Mutating a minibinder against a Halorientalis regularis protein

The target is the halobacterial output domain-containing protein from Halorientalis regularis.

Target sequence: MWYVTDFDPPVESASGQVVGVLATVSESGPTELPVLADTIDPDALDTLYTSARTTDHDLTVCFRYADHVVCPRSDGSIACRPAGGSDFE

Starting binder sequence: SILKEFKFIIEQIEEIYPNSDNKVDVSIDLDGKRFEIRVEGNDIRIRFNGDSGKASNFEEAYRLIRKALQ

In silico complex, binder last:
Amino acid sequence: MWYVTDFDPPVESASGQVVGVLATVSESGPTELPVLADTIDPDALDTLYTSARTTDHDLTVCFRYADHVVCPRSDGSIACRPAGGSDFE
Amino acid sequence: SILKEFKFIIEQIEEIYPNSDNKVDVSIDLDGKRFEIRVEGNDIRIRFNGDSGKASNFEEAYRLIRKALQ
Repeated sequence: MWYVTDFDPPVESASGQVVGVLATVSESGPTELPVLADTIDPDALDTLYTSARTTDHDLTVCFRYADHVVCPRSDGSIACRPAGGSDFE
Repeated sequence: SILKEFKFIIEQIEEIYPNSDNKVDVSIDLDGKRFEIRVEGNDIRIRFNGDSGKASNFEEAYRLIRKALQ
């Protein structure tokens, strides 16, 4: 089951929202979440997201973080679900 | 041009994937065309309009996309 929420991309970074969503859905404190930079480069993610929005491209990036598959989108939504055997299917 | 935009996007995907133990799936629409790029370690798979290709680095991935857009 996918949990879906929205964020404000002009004000909020994609990487920051990924961490925030995972803290919310896992009901975890900040010290219980893995460091995002150990999973994926947050600055590169933010740059790609900003570029997609600037050029008006519909972008979705999916990756595994904190035992979830998380998919931030350029439209300002984030979807995530618990990771399973088929993380990207 | 769409090809130059795609080249930049491919380069940024390479920047966001810092190690071989992660799996990253990127989906992007350019001019109404859907591209799907899956990265698993040194395995890069590209899907576009029912075609698929495999590359061992991001430069090869870009070349496959150029060919697919012909």

All structures and binding changes described here come from a computer model's assessment of each variant's interface, and none has been measured.

1. The starting binder is the first template, and it receives three mutations: glutamate 5 to isoleucine, aspartate 25 to glutamate and isoleucine 28 to glutamine. Glu5, in its first helix, hydrogen-bonds to target His57. In its first strand, Asp25 pairs backbones with target Cys62 and touches Phe88, while Ile28 rests against target His57 and Leu59. Predicted binding is much weaker, and the template stays. No reliable pose emerges, so contacts cannot explain the result, though a polar glutamine may suit the surface around target Leu59 poorly.

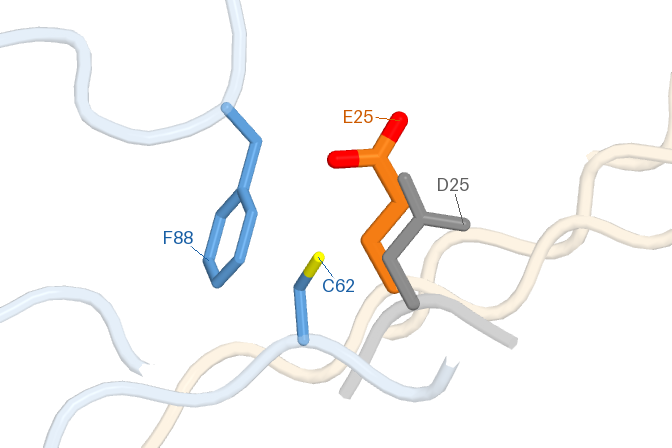
Aspartate 25 to glutamate beside target Cys62 and Phe88, with the old side chain gray, the new one orange and target residues blue. In every panel, a dashed line is a polar contact in that particular model; the discussion ignores those that don't recur across predictions.

2. This candidate combines isoleucine 16 to glutamine, aspartate 25 to glutamate and arginine 34 to phenylalanine. Helical Ile16 nestles among target Ile40, Ala44, Leu45 and Leu48 and shares a backbone hydrogen bond with Asp41. Binder Asp25 meets target Cys62 and Phe88, and Arg34, in the binder's second strand, grazes target Asp58. Predicted affinity decreases, so the mutations are dropped. The pose shifts, Gln16 and Phe34 find no steady partner, and Glu25 keeps only target Phe88. Removing a hydrophobic side chain from a hydrophobic patch is a plausible cause, though it is not tested alone.

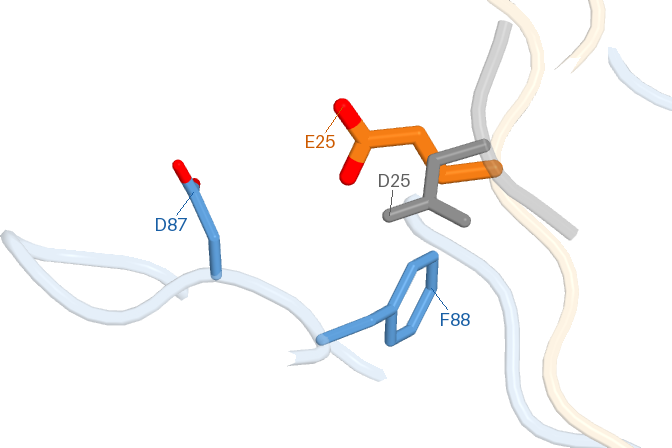
Aspartate 25 to glutamate near target Asp87 and Phe88, with the old binder laid onto the new pose.

3. Leucine 30 to isoleucine changes a first-strand residue that lies against target His57. Predicted binding is improved, and this candidate becomes the template. Ile30 still touches that histidine, while binder Ile28 leaves it and binder Asp29 no longer crowds the like-charged target Asp58. Isoleucine branches close to the backbone and generally suits strands, so it may settle this segment in a way that eases the repulsion.

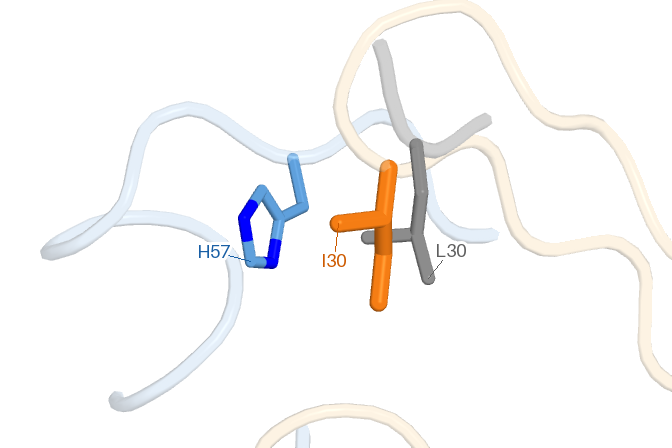
Leucine 30 to isoleucine beside target His57.

4. Valine 24 to glycine comes with arginine 34 to threonine and arginine 38 to glutamate. Val24, in the first strand, lightly touches target Val61, Cys62 and Phe63. In the template's second strand, Arg34 now forms a salt bridge with target Asp58, and Arg38 brushes target Phe88. The combination is expected to reduce affinity and is set aside. The binder docks differently, with none of the new residues in steady contact. Flexible glycine may loosen the strand, although the charge changes could also contribute.

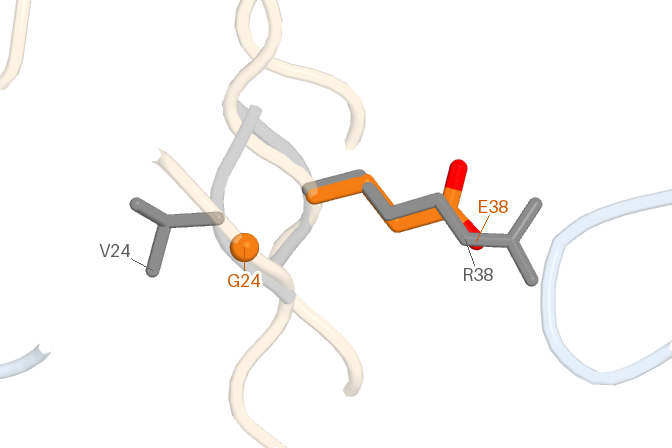
Valine 24 to glycine and arginine 38 to glutamate, with the old binder superimposed on the new pose.

5. Three helix positions change together: glutamate 5 to leucine, isoleucine 9 to leucine and glutamine 12 to leucine. Glu5 touches and hydrogen-bonds to target His57, while Ile9 and Gln12 both lean on target Leu48. Predicted binding is weaker, so the template is retained. In a different pose, Leu5 meets target Leu48, Ser51, Ala52 and His57, Leu9 keeps target Leu48, and Leu12 reaches target Ile40, Ala44 and Leu45. Broader hydrophobic contact is not enough here, perhaps because the original polar residues help orient the helix.

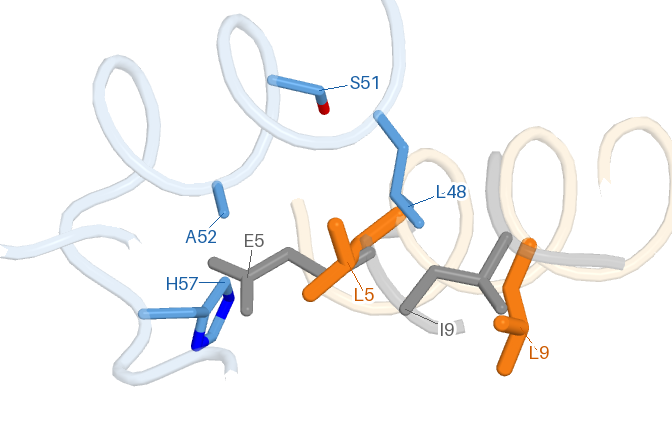
Glutamate 5 to leucine and isoleucine 9 to leucine near target Leu48, Ser51, Ala52 and His57, with the old binder overlaid on the new pose.

6. Glutamate 15 to aspartate is paired with isoleucine 30 to threonine. Helical Glu15 skims target Asp41 and Ala44, and Ile30 sits against target His57. Predicted affinity decreases sharply, and neither mutation is kept. Asp15 makes the same faint contacts, while Thr30 holds the histidine and adds a hydrogen bond to it. Binder Glu5 gains target Thr55, but binder Asp25 loses target Phe88 and the Arg34 salt bridge to target Asp58 breaks. Position 30 may need nonpolar bulk more than a hydrogen bond, though the two mutations cannot be separated.

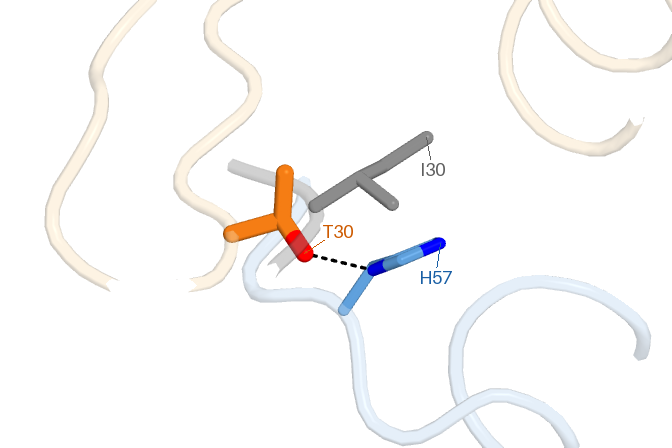
Isoleucine 30 to threonine next to target His57.

7. The mutations here are asparagine 22 to glutamate, arginine 34 to tyrosine and arginine 38 to glutamate. Asn22, in the loop after the first helix, just reaches target Thr39; Arg34 pairs with target Asp58, and Arg38 grazes target Phe88. Predicted binding is essentially unchanged, and the template stays. Glu22 lightly touches target Arg64, Tyr34 and Glu38 have no lasting contacts, and binder Asp25 loses target Phe88. The salt bridge appears dispensable, unless attraction between Glu22 and the target arginine offsets its loss.

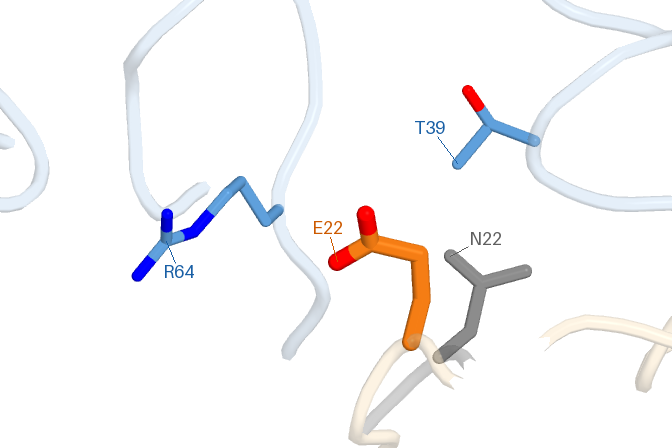
Asparagine 22 to glutamate with target Thr39 and Arg64.

8. Glutamine 12 to alanine shortens a side chain resting on target Leu48, and valine 24 to threonine adds a hydroxyl near target Val61, Cys62 and Phe63. Predicted binding is reduced, and both are discarded. Ala12 still meets the leucine, but Thr24 has no steady contact and the strand slips by two residues: binder Ser27 replaces Asp25 opposite target Cys62, and binder Asp29 pairs with target Thr60. Binder Ile16 also loses its backbone bond to target Asp41. Together with candidate 4, this suggests that a hydrophobic residue at 24 helps keep the strand aligned, though neither candidate isolates it.

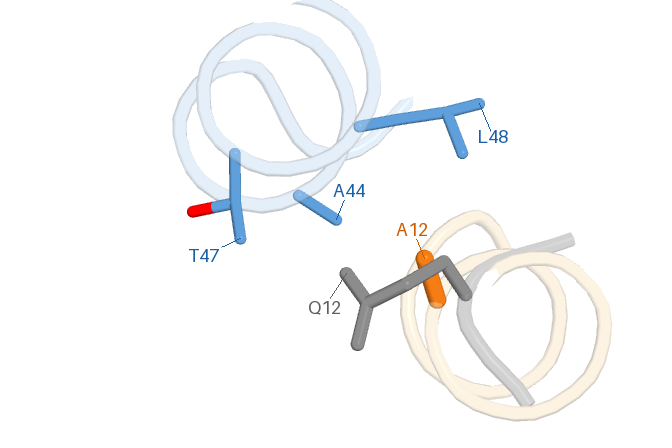
Glutamine 12 to alanine near target Ala44, Thr47 and Leu48.

9. Arginine 38 to tryptophan alters a second-strand residue in marginal contact with target Phe88. This mutation is expected to reduce affinity, so Arg38 remains. Although two aromatic rings can stack, Trp38 forms no steady contact with the target. The contacts offer little further explanation.

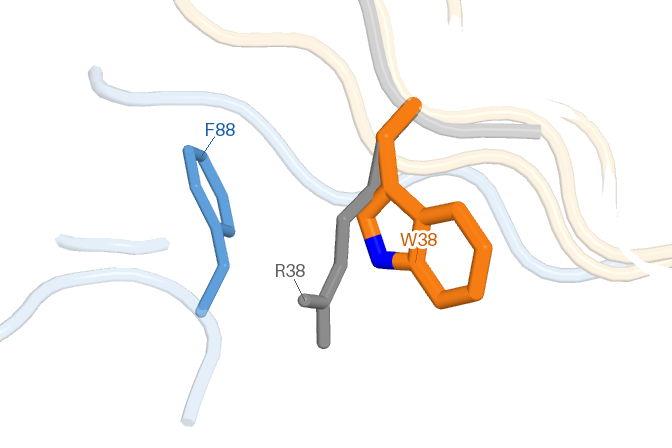
Arginine 38 to tryptophan with target Phe88.

10. Glutamine 12 to asparagine accompanies asparagine 22 to leucine. Gln12 lies on target Leu48, and Asn22 brushes target Thr39. Predicted binding is far weaker, leaving the template in place. Asn12 only skims target Ala44. Leu22 settles against target Thr39 and binder Tyr17 gains target Asp38 and Thr39, but binder Ile16 loses target Ala44, Leu45 and the backbone bond to Asp41. Binder Asp29 again approaches the like-charged target Asp58. Either the shorter residue at 12 or the new loop contact may draw the helix off its hydrophobic seat.

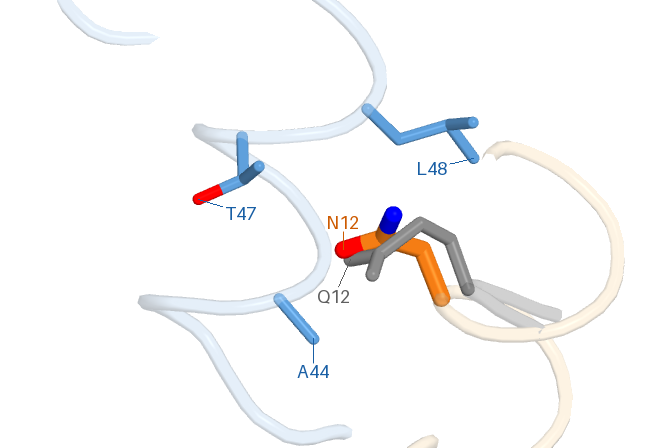
Glutamine 12 to asparagine beside target Ala44, Thr47 and Leu48.

11. Valine 26 to leucine enlarges a residue in the middle of the first strand that contacts target Val61. Predicted affinity decreases greatly, and valine stays. Leu26 reaches both target Leu59 and Val61, but binder Ile30 loses target His57 and binder Asp29 comes close to the negative charge of target Asp58. The larger side chain probably fits this space poorly and disturbs neighboring contacts.

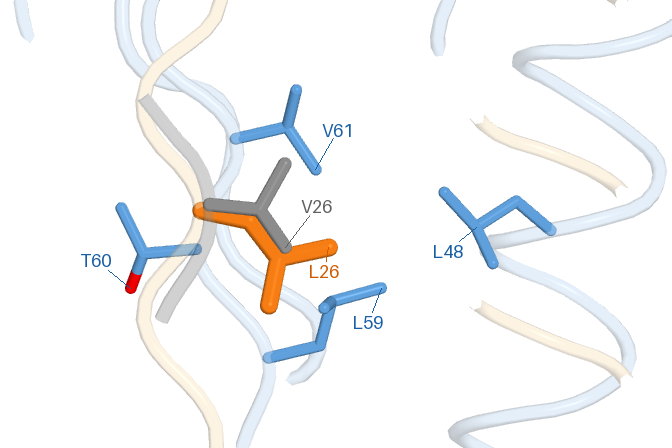
Valine 26 to leucine among target Leu48, Leu59, Thr60 and Val61.

12. This candidate carries proline 18 to lysine, valine 24 to isoleucine and aspartate 25 to tyrosine. Pro18, late in the helix, touches target Ile40; Val24 grazes target Val61, Cys62 and Phe63; and Asp25 pairs with target Cys62 and touches Phe88. Predicted binding is stronger, and all three enter the template. Tyr25 preserves the backbone bond and lies against both target Cys62 and Phe88. Ile24 adds faint contacts with target Ile40 and Phe88, while Lys18 only brushes target Asp41, which binder Glu15 now approaches despite their like charges. An aromatic ring plausibly suits this nonpolar spot better than a carboxylate, but the gain belongs to the set.

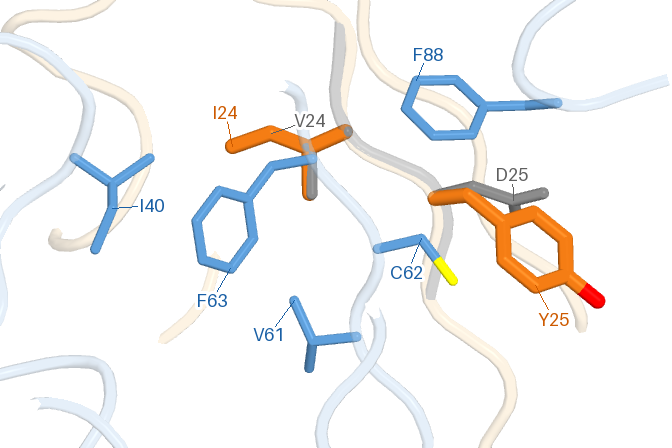
Aspartate 25 to tyrosine and valine 24 to isoleucine with target Ile40, Val61, Cys62, Phe63 and Phe88.

13. Phenylalanine 8 to leucine, glutamate 15 to methionine and asparagine 22 to histidine are made together. Helical Phe8 covers target Thr47 and Ser51, Glu15 sits near target Asp41, and Asn22 now touches target Arg64 and hydrogen-bonds to its backbone. Predicted binding is reduced, and the template holds. Leu8 has no steady partner, Met15 skims target Asp41 and Ala44, and His22 keeps the arginine contact without the hydrogen bond. Losing the phenyl ring, that bond or both seems to outweigh any relief of charge repulsion.

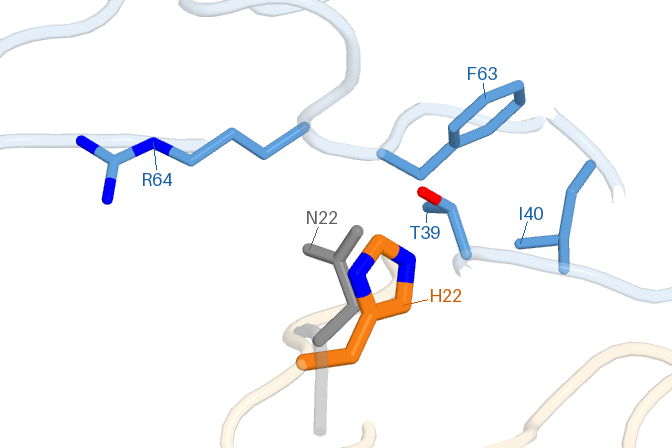
Asparagine 22 to histidine near target Thr39, Ile40, Phe63 and Arg64.

14. Isoleucine 9 to valine is combined with asparagine 19 to lysine. Ile9 rests on target Leu48, and Asn19, at the end of the helix, makes glancing contact with target Asp38 and Thr39. The pair is expected to enhance affinity and is carried forward. Val9 keeps the leucine contact, while Lys19 lies along target Ile40 and Asp41. Lysine's hydrocarbon stem and positive tip may suit these adjacent nonpolar and acidic residues, though no salt bridge appears and valine may contribute too.

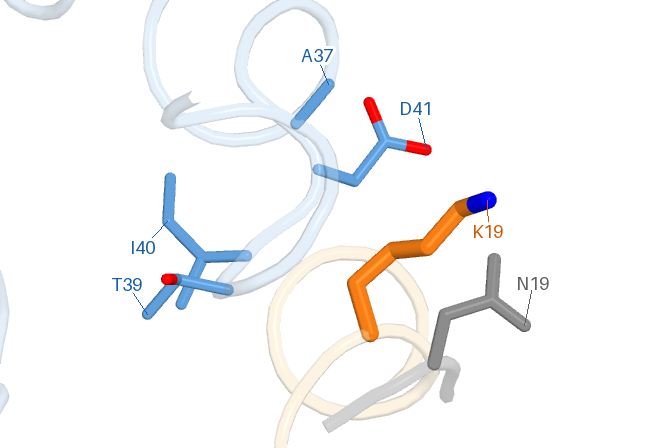
Asparagine 19 to lysine beside target Ala37, Thr39, Ile40 and Asp41.

15. Valine 26 to leucine is tried on the updated template, where Val26 still contacts target Val61. Predicted affinity decreases, so valine is retained. Leu26 again spans target Leu59 and Val61. This time binder Ile28 gains target His57, while binder Ile16 loses its backbone bond to target Asp41. In both backgrounds a contact gained locally comes with one lost elsewhere, suggesting there is little spare room at 26.

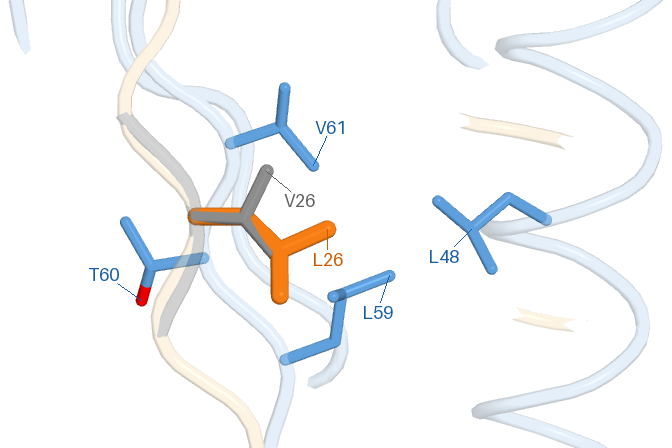
Valine 26 to leucine with target Leu48, Leu59, Thr60 and Val61.

16. Asparagine 22 to proline replaces the loop residue lying against target Arg64. Predicted binding is weaker, and the mutation is not adopted. Pro22 touches target Ile40 instead of the arginine. Proline restricts the backbone and cannot donate a hydrogen bond, so it may hold the loop in a less suitable shape.

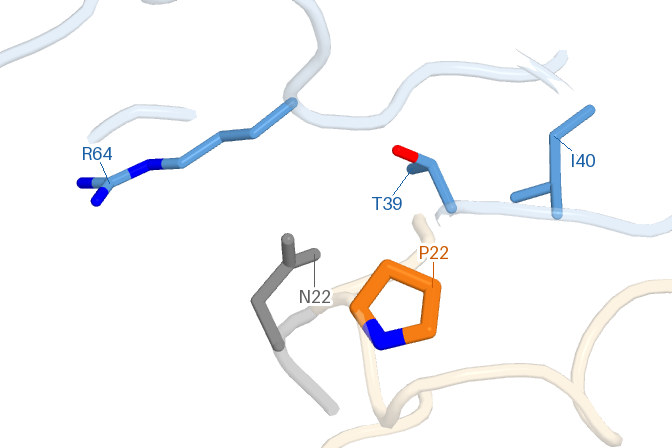
Asparagine 22 to proline near target Thr39, Ile40 and Arg64.

17. Asparagine 22 to proline is now joined by asparagine 57 to serine. Binder Asn22 contacts target Arg64, whereas binder Asn57, in another loop, has no steady contact with the target. Predicted binding is reduced, and the template stands. Pro22 only grazes target Thr39 and Ile40, and Ser57 remains unengaged. Binder Ser20 gains a hydrogen bond to the backbone of target Asp38 and a contact with Thr39, apparently too little to offset a stiffened loop that has left the arginine.

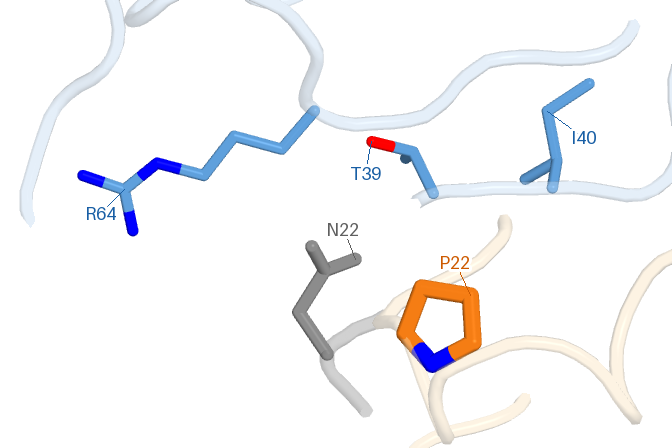
Asparagine 22 to proline alongside target Thr39, Ile40 and Arg64.

The best design is candidate 14, whose predicted binding is much stronger than that of the starting binder and whose interface is modelled with confidence. It carries isoleucine 9 to valine, proline 18 to lysine, asparagine 19 to lysine, valine 24 to isoleucine, aspartate 25 to tyrosine and leucine 30 to isoleucine.

Final binder sequence: SILKEFKFVIEQIEEIYKKSDNKIYVSIDIDGKRFEIRVEGNDIRIRFNGDSGKASNFEEAYRLIRKALQ

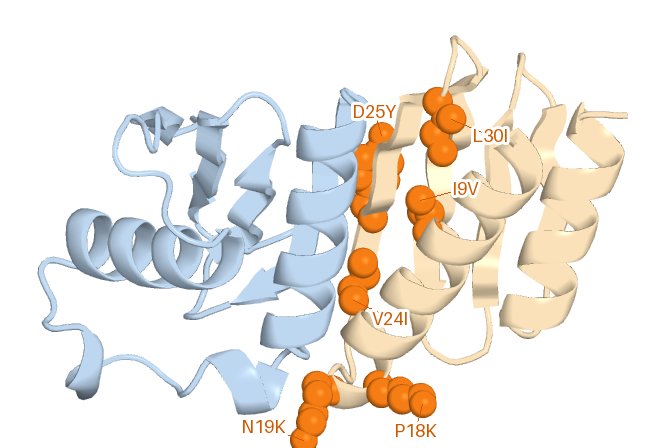
The whole final complex, with the target pale blue, the binder pale orange and side chains that differ from the start shown as orange spheres.

For this target, the predictions favor a binder that presents a strand and a helix together. Along the strand, binder positions 25, 27 and 29 form backbone hydrogen bonds with target Cys62, Thr60 and Asp58, respectively. The alternating positions favor branched hydrophobic side chains: isoleucine at 24, compact valine at 26 against target Val61, isoleucine at 28 against target Leu59 and isoleucine at 30 against target His57. Tyrosine at 25 covers target Cys62 and Phe88, although of all the retained mutations only Ile30 is shown to help by itself.

On the helix, the favored arrangement places hydrophobic Ile16 among target Ile40, Ala44 and Leu45, aromatic Phe8 over target Thr47 and Ser51, and Val9 on target Leu48. Polar residues complete it, with Glu5 bonding to target His57, Gln12 reaching target Thr47 and Leu48, Lys19 beside target Ile40 and Asp41, and the loop's Asn22 against target Arg64. The salt bridge from binder Arg34 to target Asp58 seems less important.

The predictions disfavor leucine at binder position 26, proline at 22 and tryptophan at 38, each tested alone. With less certainty, since the mutations come in groups, they also disfavor polar residues at 16, 28 and 30, glycine or threonine at 24, smaller side chains at 8 and 12, and a row of leucines at 5, 9 and 12.